Antibody Fv variants against a Streptomyces FAD-binding FR-type domain-containing protein

The target, a Streptomyces FAD-binding FR-type domain-containing protein (residues written without a prefix): MTMTPAEAPSPEVQIVQVDATGTALLAVVVRCLATTRLGARFRCSSPDGQAVDLVLAEIRRYPQVPVDEVDPPHGARLVLTGAGADDLHFKPGDVLRGTNPTP

The starting template (heavy chain H: and light chain L:, each numbered sequentially): VH: QVQLQQSGPRLVRPSQTLSLTCAISGDSVSNDDDVWSWIRQSPSRGLEWLGRTFYMKRWINDYAVSVKSRITVNPDTSRNQFTLQLNSVTPEDTALYYCARADIRISLVGEVYDYWGQGTLVTVSS VL: QSALTQPASVSGSPGQSITISCTGTSSDVERLYGLSWYQQHPDKAPKVLLYEVSKRASGVSSRFSGSKSGNTASLTISGLQAEDQADYHCSSSARSRLFVFGGGTKLTVL

Predicted complex (target, then binder):
């Protein structure tokens, strides 16, 4: 397999643990399923039809080392901010799939 | 209990392909909590991580820069094993080769190799 | 030339404490992500001692401890015993999905 950008998939993480949920903040420990970079956006609609639009604001390689990306097979603590952070009642096992920032 | 059993030839001639097999018992090569790696050891370079294969939604391979052009690590789910192929070997590839497993549930931030094969000393010589 | 630099050898007497260093010398490893330590006795596979800098693997004596400052991690063995004579290797995740071992340190117990 080549390491060209054509094989760089959309960011995807699986929640291992929910650390905090607020009106505009979601903090989670995840395992990385596809390369995920700072600034990645995760959008969907809640069951009530509310827009959920979260931006990845912080990645820490557990416990405390800030980084700008995480790759499989590793995990990290993520802080996501934006609309609808508490609307989806995230739980362990849930998968977030999004879009990495363009240059 | 997880066990890793290595097999393969111990003598390989220069320019040939080195092929080793790591058979797994007590776990599945496709377990998405596990990372399967080949690591070699020589007096001149110490322990040297060569590459890994693992399944997370799909099969992923990563290889050390020093061998990337010559290495392939393949899972075999039907036989519950994974293999190393290293092409175009030279005497510099003479080493003790290990397969090893890392369970990502032990640490989400790094690989912790908690199970190792017995090692296979491979000599590359004409 | 590993990107994780360890002293080639260290020695100590029974009962002393000794420290083995592991320094990340390139931008790919200087953060020491997932820094781990392995003990390897002659003719044996490596056995993990510490992971995530300071966490002890199951069954590992509290005589083994770890720390990190900047780009250097340290393994400290207190109350040195004859059976501690072995090779010690650090390891770290590296950028670009790579993994590296340090060059290794031979500990001699005199």
């Amino acid at each position: 397999m080549t390491m060209t950008p054509a094989e760089a998939p959309s960011p995807e993480v699986q929640i291992v643990q929910v650390d905090a949920t607020g009106t505009a903040l979601l903090a989670v420990v995840v395992r990385c399923l596809a390369t995920t970079r700072l600034g990645a956006r995760f959008r969907c609609s809640s069951p009530d039809g509310q827009a959920v639009d979260l931006v990845l604001a912080e990645i820490r390689r557990y416990p405390q080392v800030p980084v700008d990306e995480v790759d499989p097979p590793h995990g990290a603590r993520l802080v996501l901010t934006g609309a609808g952070a508490d609307d989806l009642h995230f739980k362990p096992g849930d998968v977030l799939r999004g879009t990495n920032p363009t240059p | 209990q997880v066990q890793l059993q290595q097999s393969g030839p111990r003598l390989v001639r220069p320019s040939q392909t080195l092929s080793l097999t790591c058979a797994i018992s007590g776990d599945s090569v496709s377990n998405d909590d596990d990372v399967w790696s080949w690591i070699r050891q020589s007096p001149s370079r110490g322990l040297e991580w060569l590459g890994r294969t693992f399944y997370m939604k799909r099969w992923i391979n990563d290889y050390a820069v020093s061998v990337k052009s010559r290495i392939t690590v393949n899972p075999d789910t039907s036989r519950n094993q994974f293999t190393l192929q290293l092409n175009s070997v030279t005497p510099e590839d003479t080493a003790l080769y290990y397969c090893a497993r890392a369970d990502i549930r032990i640490s989400l931030v790094g690989e912790v190799y908690d199970y190792w094969g017995q090692g296979t000393l491979v000599t590359v010589s004409s | 030339q590993s990107a994780l630099t360890q002293p080639a050898s260290v020695s100590g007497s029974p009962g002393q404490s000794i420290t083995i260093s592991c320094t990340g010398t390139s931008s790919d490893v200087e953060r020491l992500y997932g820094l781990s330590w392995y003990q390897q006795h002659p003719d044996k596979a490596p056995k993990v001692l510490l992971y995530e800098v300071s966490k002890r693997a199951s069954g590992v004596s509290s005589r083994f401890s770890g720390s990190k400052s900047g780009n250097t991690a340290s393994l400290t063995i207190s109350g040195l015993q004859a059976e501690d004579q072995a090779d010690y290797h650090c390891s770290s995740s590296a950028r670009s999905r790579l993994f590296v071992f340090g060059g290794g340190t031979k500990l001699t117990v005199l």

All structures and binding outcomes here are computed predictions, not experimental measurements.

1. H:Leu108 lies against Gly75, their backbones hydrogen-bonded, while L:Ser93 grazes Arg61 and His74. What does H:Leu108Ser/L:Ser93Leu do? Result: Predicted binding is weaker, and the template stays. The variant cannot be placed reliably on the target. Lost nonpolar packing at H:108 or crowding at L:93 could be responsible.

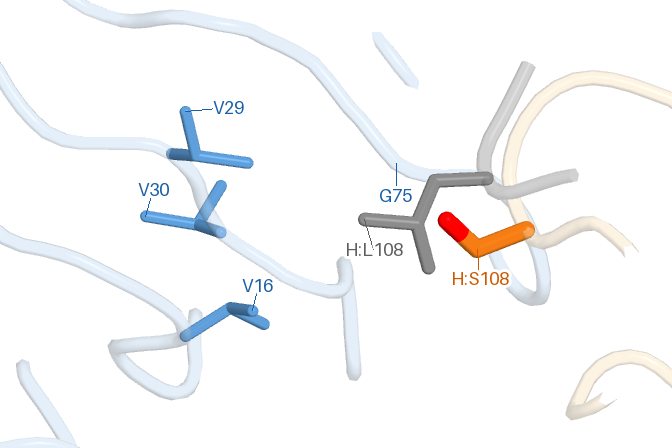
H:Leu108Ser near Val16, Val29, Val30 and Gly75, with the old side chain gray, the new one orange and target residues blue. These views use one predicted model apiece and draw its polar contacts as dashes; a bond that most other predictions lack is treated as absent in the text.

2. H:Val109, in CDR-H3, touches Tyr62 and makes a backbone hydrogen bond to Arg61. How does H:Val109Trp fare? Result: It comes out far ahead in the prediction and becomes the template. The tryptophan contacts Val29, Tyr62, Gly75 and Ala76, and neighboring H:Leu108 now reaches Arg31. The broad indole ring probably covers a largely nonpolar patch that valine is too small to span.

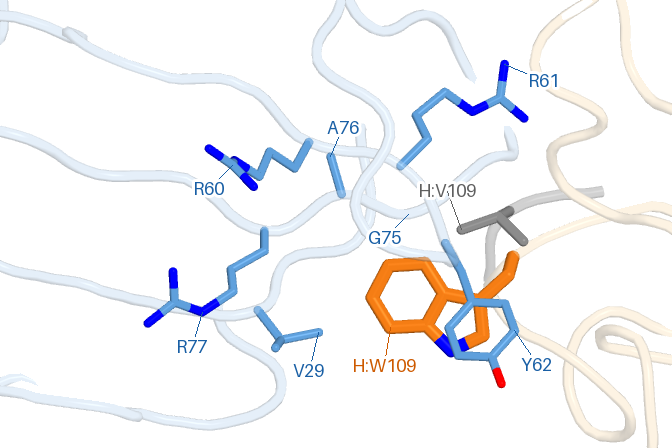
H:Val109Trp among Val29, Arg61, Tyr62, Gly75 and Ala76.

3. H:Met56 rests on Leu33, Pro72 and Pro73, and H:Glu111 hydrogen-bonds to His74. What follows from H:Met56Ile/H:Glu111Asp? Result: This is a better predicted binder, and both substitutions are carried forward. Isoleucine keeps Leu33 and Pro73, and aspartate keeps the His74 bond. The shorter acid may hold that bond with less flexibility, but neither substitution can be credited alone.

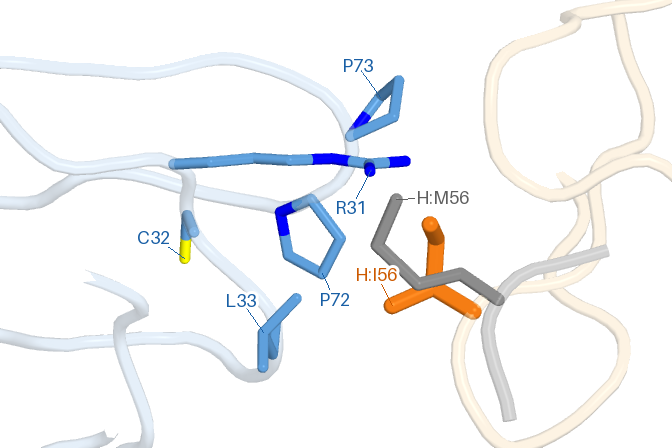
H:Met56Ile beside Leu33, Pro72 and Pro73.

4. H:Gly110 only brushes His74. What is the effect of H:Gly110His? Result: Predicted binding is essentially unchanged, so the template keeps glycine. Histidine also just skims His74, suggesting that there is room for a side chain here but little for it to grip.

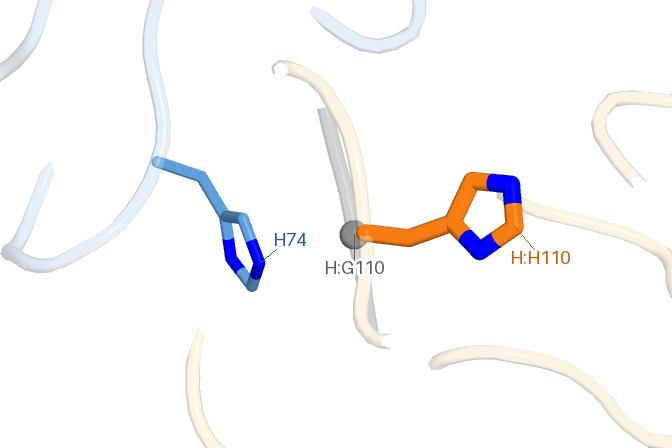
H:Gly110His next to His74.

5. H:Ile60 contacts Pro72, H:Asp111 hydrogen-bonds to His74, and L:Tyr33 leans on Val65. How does H:Ile60Trp/H:Asp111Ser/L:Tyr33Gln compare? Result: It falls far behind in the prediction and is dropped. Tryptophan touches Asp71 and Pro72, glutamine shifts to Pro63, and serine makes no lasting contact. Losing the His74 bond and the aromatic packing on Val65 may both matter, though the effects cannot be separated.

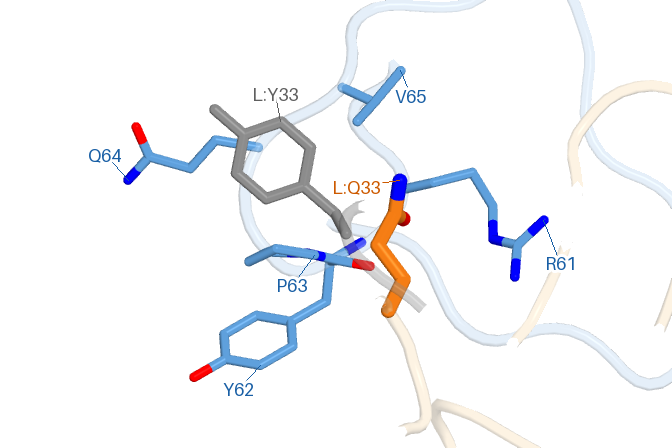
L:Tyr33Gln near Arg61, Pro63 and Val65.

6. H:Ile56 sits against Leu33 and Pro73, and L:Arg31 against Val65. What happens with H:Ile56Met/L:Arg31Lys? Result: The pair is expected to reduce affinity, and the template stands. Methionine adds Pro72 and lysine retains Val65. Elsewhere, L:Tyr33 gains Val67 while H:Val35 loses Pro73. These small exchanges do not clearly explain the decline.

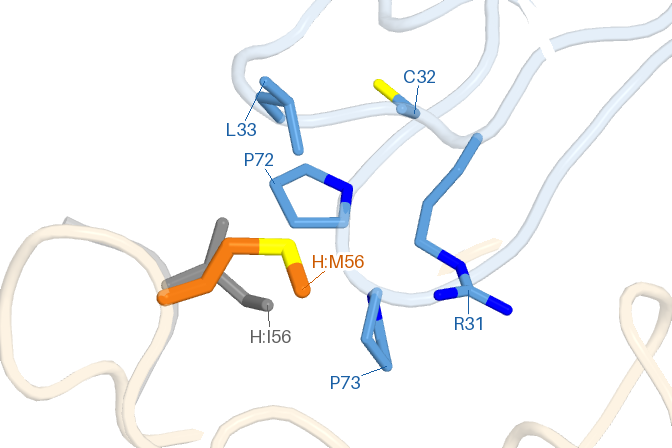
H:Ile56Met beside Leu33, Pro72 and Pro73.

7. H:Leu108 touches Arg31 and Gly75, L:Glu30 has no regular partner on the target, and L:Arg97 forms a salt bridge with Asp71. What does H:Leu108Phe/L:Glu30Asp/L:Arg97Tyr give? Result: A much poorer predicted binder, which is not kept. Phenylalanine retains leucine's contacts and adds Val16, Val29 and Val30, but neither new light-chain residue engages the target. H:Ile104 also loses Pro73, and L:Arg31 loses Val65. The missing salt bridge, or displacement by the bulky ring, may outweigh the added packing.

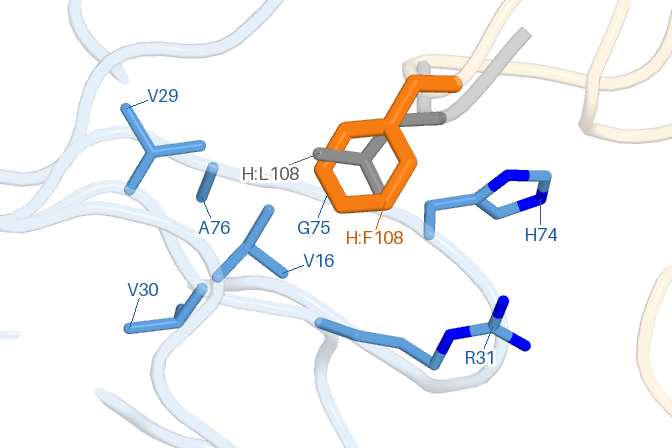
H:Leu108Phe among Val16, Val29, Val30, Arg31 and Gly75.

8. H:Ile56, in CDR-H2, meets the nonpolar side chains of Leu33 and Pro73. How does H:Ile56Tyr fare? Result: Predicted binding is far weaker, so isoleucine stays. No dependable bound arrangement emerges, leaving the new contacts unknown. A rigid ring with a polar tip plausibly fits badly in a space that accepts isoleucine or methionine.

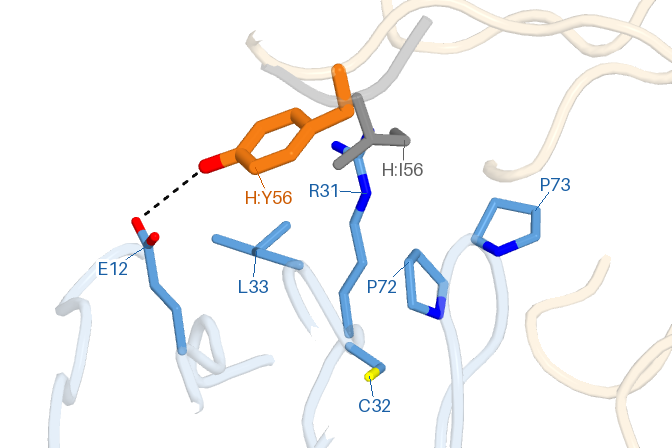
H:Ile56Tyr near Glu12, Arg31, Leu33, Pro72 and Pro73.

9. H:Val35 lies against Pro73, while H:Arg58 just reaches Pro9. What comes of H:Val35Gly/H:Arg58Thr? Result: The variant is expected to reduce affinity sharply and is set aside. Neither new residue holds a target contact, although L:Arg95 gains a salt bridge with Asp68. Glycine probably uncovers Pro73 and may loosen CDR-H1, but the threonine could also contribute.

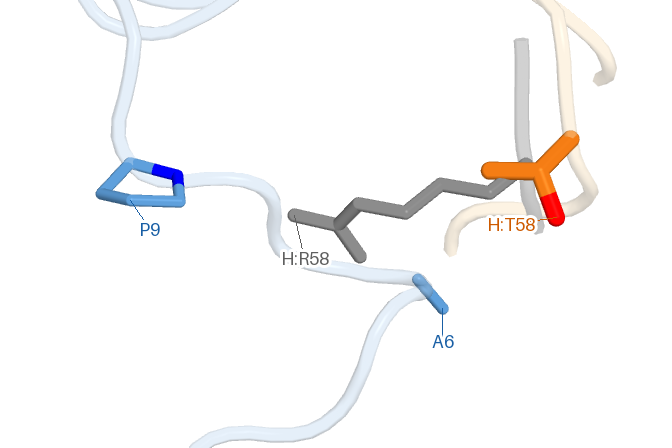
H:Arg58Thr near Ala6 and Pro9.

10. H:Trp109 covers Val29, Tyr62, Gly75 and Ala76, with a backbone hydrogen bond to Arg61. What does H:Trp109Val do in this template? Result: It comes out far behind in the prediction, and tryptophan is retained. Valine keeps only Tyr62 and the Arg61 bond, and H:Leu108 loses its packing against Gly75. Since the backbone bond survives, side-chain coverage appears to make the difference.

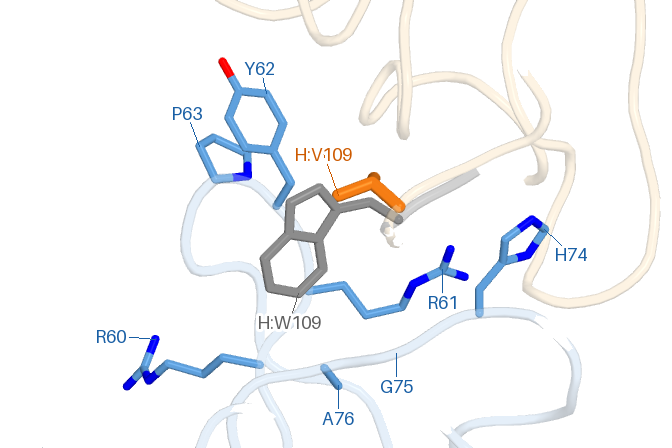
H:Trp109Val among Arg61, Tyr62, Gly75 and Ala76.

11. H:Ile56 contacts Leu33 and Pro73, H:Gly110 grazes His74, and L:Leu35 makes no persistent target contact. How does H:Ile56Met/H:Gly110His/L:Leu35Val compare? Result: Predicted binding is stronger, and this variant becomes the template. Methionine adds Pro72, histidine still only brushes His74, and valine stays off the target. The contacts do not settle the cause: methionine was part of a poorer predicted binder in variant 6, and histidine alone was neutral. An indirect effect of L:Val35, or of the combination, is possible.

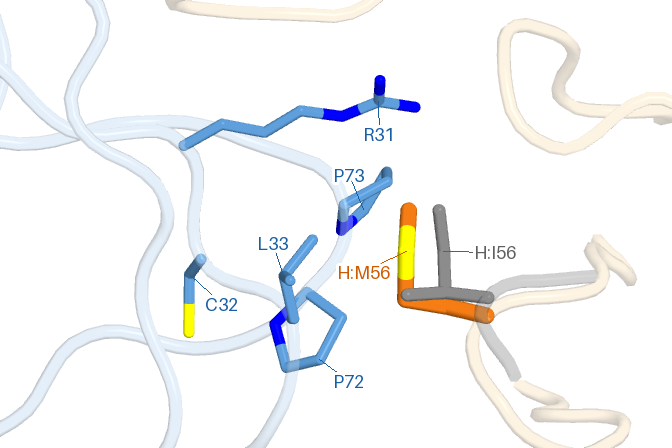
H:Ile56Met with Arg31, Leu33, Pro72 and Pro73.

12. L:Arg31, in CDR-L1, rests on Val65. What is the effect of L:Arg31Trp? Result: The prediction puts it about level with the template, which is kept. Tryptophan finds no stable contact. Elsewhere, H:Trp109 gains Arg61 but loses Val29, H:Met56 gains Arg31, and some light-chain contacts with Arg61 and Tyr62 disappear. The gains and losses may roughly cancel.

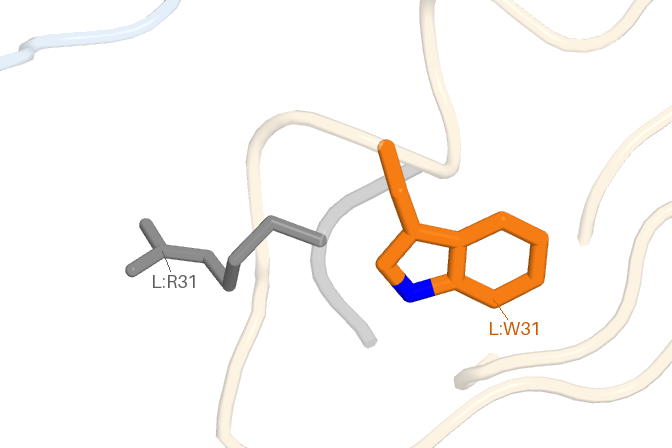
L:Arg31Trp, with the old binder laid onto the new pose and no target residue close enough to draw.

13. H:Phe54 spans Pro72 and Pro73, and L:Arg31 touches Val65. What follows from H:Phe54Leu/L:Arg31Phe? Result: This is a far poorer predicted binder and is discarded. Leucine reaches only Pro73, the new phenylalanine does not settle on the target, and light-chain backbone hydrogen bonds to Arg61 and Tyr62 are lost. Aromatic rings stack well on proline, and L:31 tolerated tryptophan, so H:Phe54Leu is the likelier cause, though it is not tested alone.

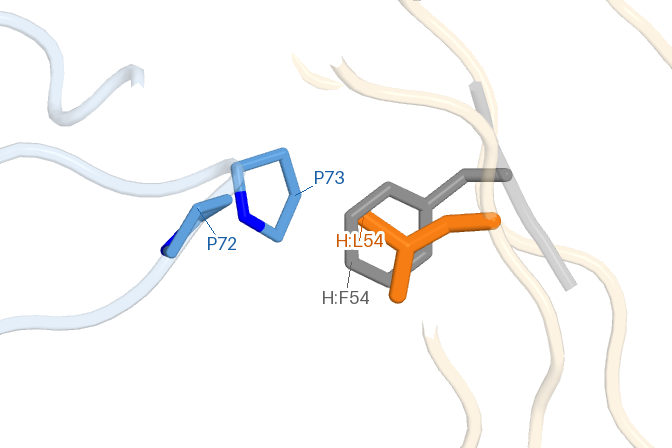
H:Phe54Leu beside Pro72 and Pro73.

14. H:Asp32, in CDR-H1, makes a backbone hydrogen bond to Arg31. What does H:Asp32Asn do? Result: Predicted affinity hardly moves, and aspartate stays. Asparagine preserves the bond, which suggests that this contact does not need a negative charge.

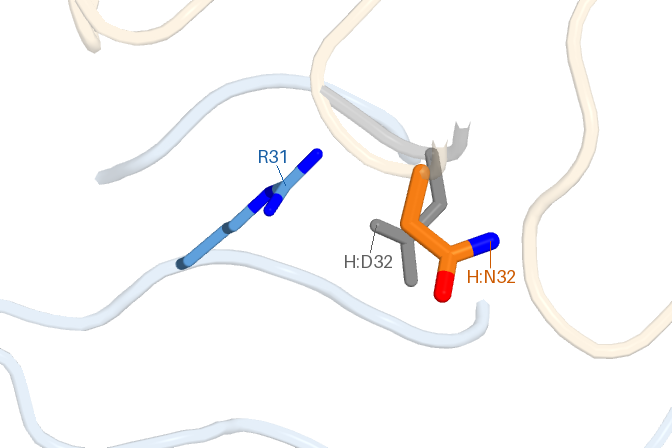
H:Asp32Asn next to the target's Arg31.

15. L:Tyr33 lies against Arg61 and Val65, and L:Arg97 pairs its charge with Asp71. How does L:Tyr33Gln/L:Arg97Ser fare? Result: It comes out behind in the prediction, leaving the template unchanged. Glutamine touches Val65 and hydrogen-bonds to Arg61, while serine touches Asp71 without a salt bridge. L:Ala94 and L:Arg95 lose their backbone bonds to Arg61. The new hydrogen bond seems too little to offset these losses.

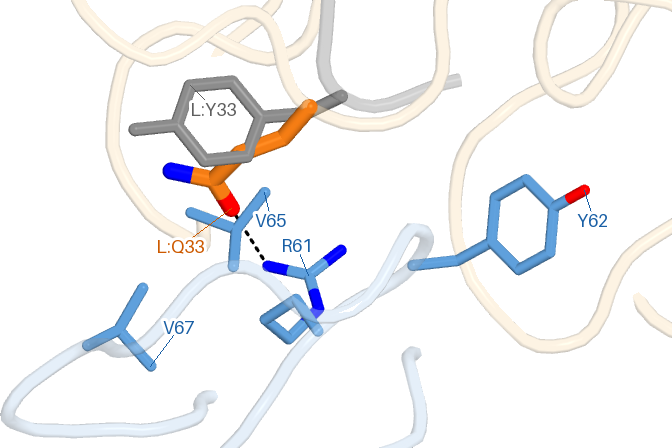
L:Tyr33Gln near Arg61, Tyr62, Val65 and Val67.

16. H:Trp109 now contacts Arg77 as well as Val29, Tyr62, Gly75 and Ala76. What does H:Trp109Val give here? Result: Predicted binding is much weaker, and tryptophan remains. Valine manages only Tyr62 and a backbone bond to Arg61, while L:Ala94 and L:Arg95 lose their bonds to that arginine. The large ring again appears central to the fit.

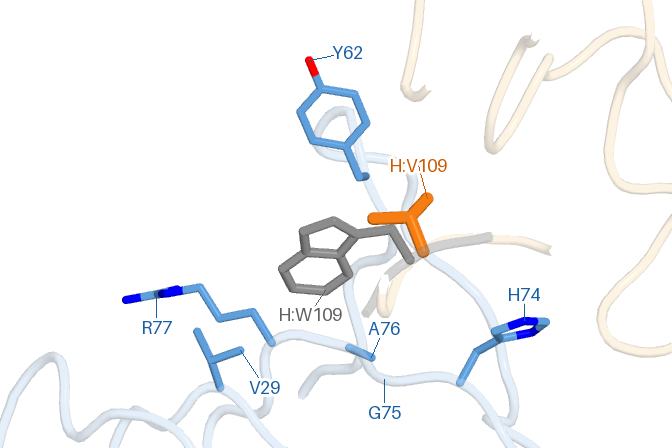
H:Trp109Val among Val29, Tyr62, Gly75, Ala76 and Arg77.

The best design overall is variant 11, a far better predicted binder than the start, with a confidently modelled interface. It carries H:Val109Trp/H:Gly110His/H:Glu111Asp/L:Leu35Val, with H:56 back at its original methionine.

Its sequence: VH: QVQLQQSGPRLVRPSQTLSLTCAISGDSVSNDDDVWSWIRQSPSRGLEWLGRTFYMKRWINDYAVSVKSRITVNPDTSRNQFTLQLNSVTPEDTALYYCARADIRISLWHDVYDYWGQGTLVTVSS VL: QSALTQPASVSGSPGQSITISCTGTSSDVERLYGVSWYQQHPDKAPKVLLYEVSKRASGVSSRFSGSKSGNTASLTISGLQAEDQADYHCSSSARSRLFVFGGGTKLTVL

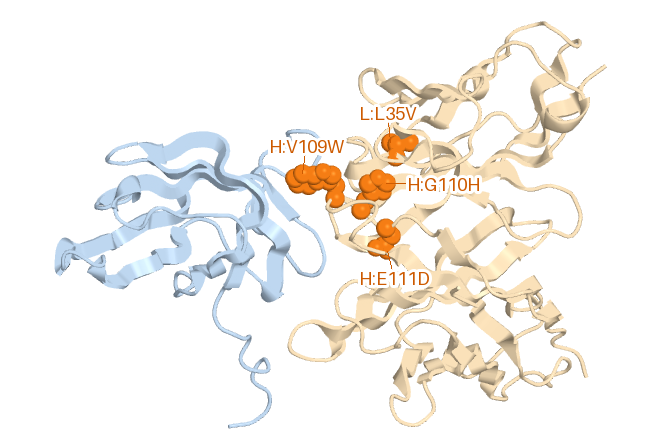
The whole final complex, with the target pale blue, the binder pale orange and the side chains that differ from the start as orange spheres.

Against this target, the predictions most clearly favor tryptophan at H:109, spread over Val29, Tyr62, Gly75, Ala76 and Arg77. Around Leu33, Pro72 and Pro73 they favor nonpolar side chains, with methionine or isoleucine at H:56. Variants with several substitutions give less direct support to H:Phe54 and H:Val35 on those prolines, H:Leu108 on Gly75, an acid at H:111 for His74, L:Tyr33 on Arg61 and Val65, and L:Arg97 opposite Asp71.

Histidine at H:110, asparagine at H:32 and tryptophan at L:31 each make little predicted difference alone. The predictions strongly disfavor valine at H:109 and tyrosine at H:56, and they also go against combinations that shrink the side chains covering the prolines or give up the His74 hydrogen bond or the Asp71 salt bridge.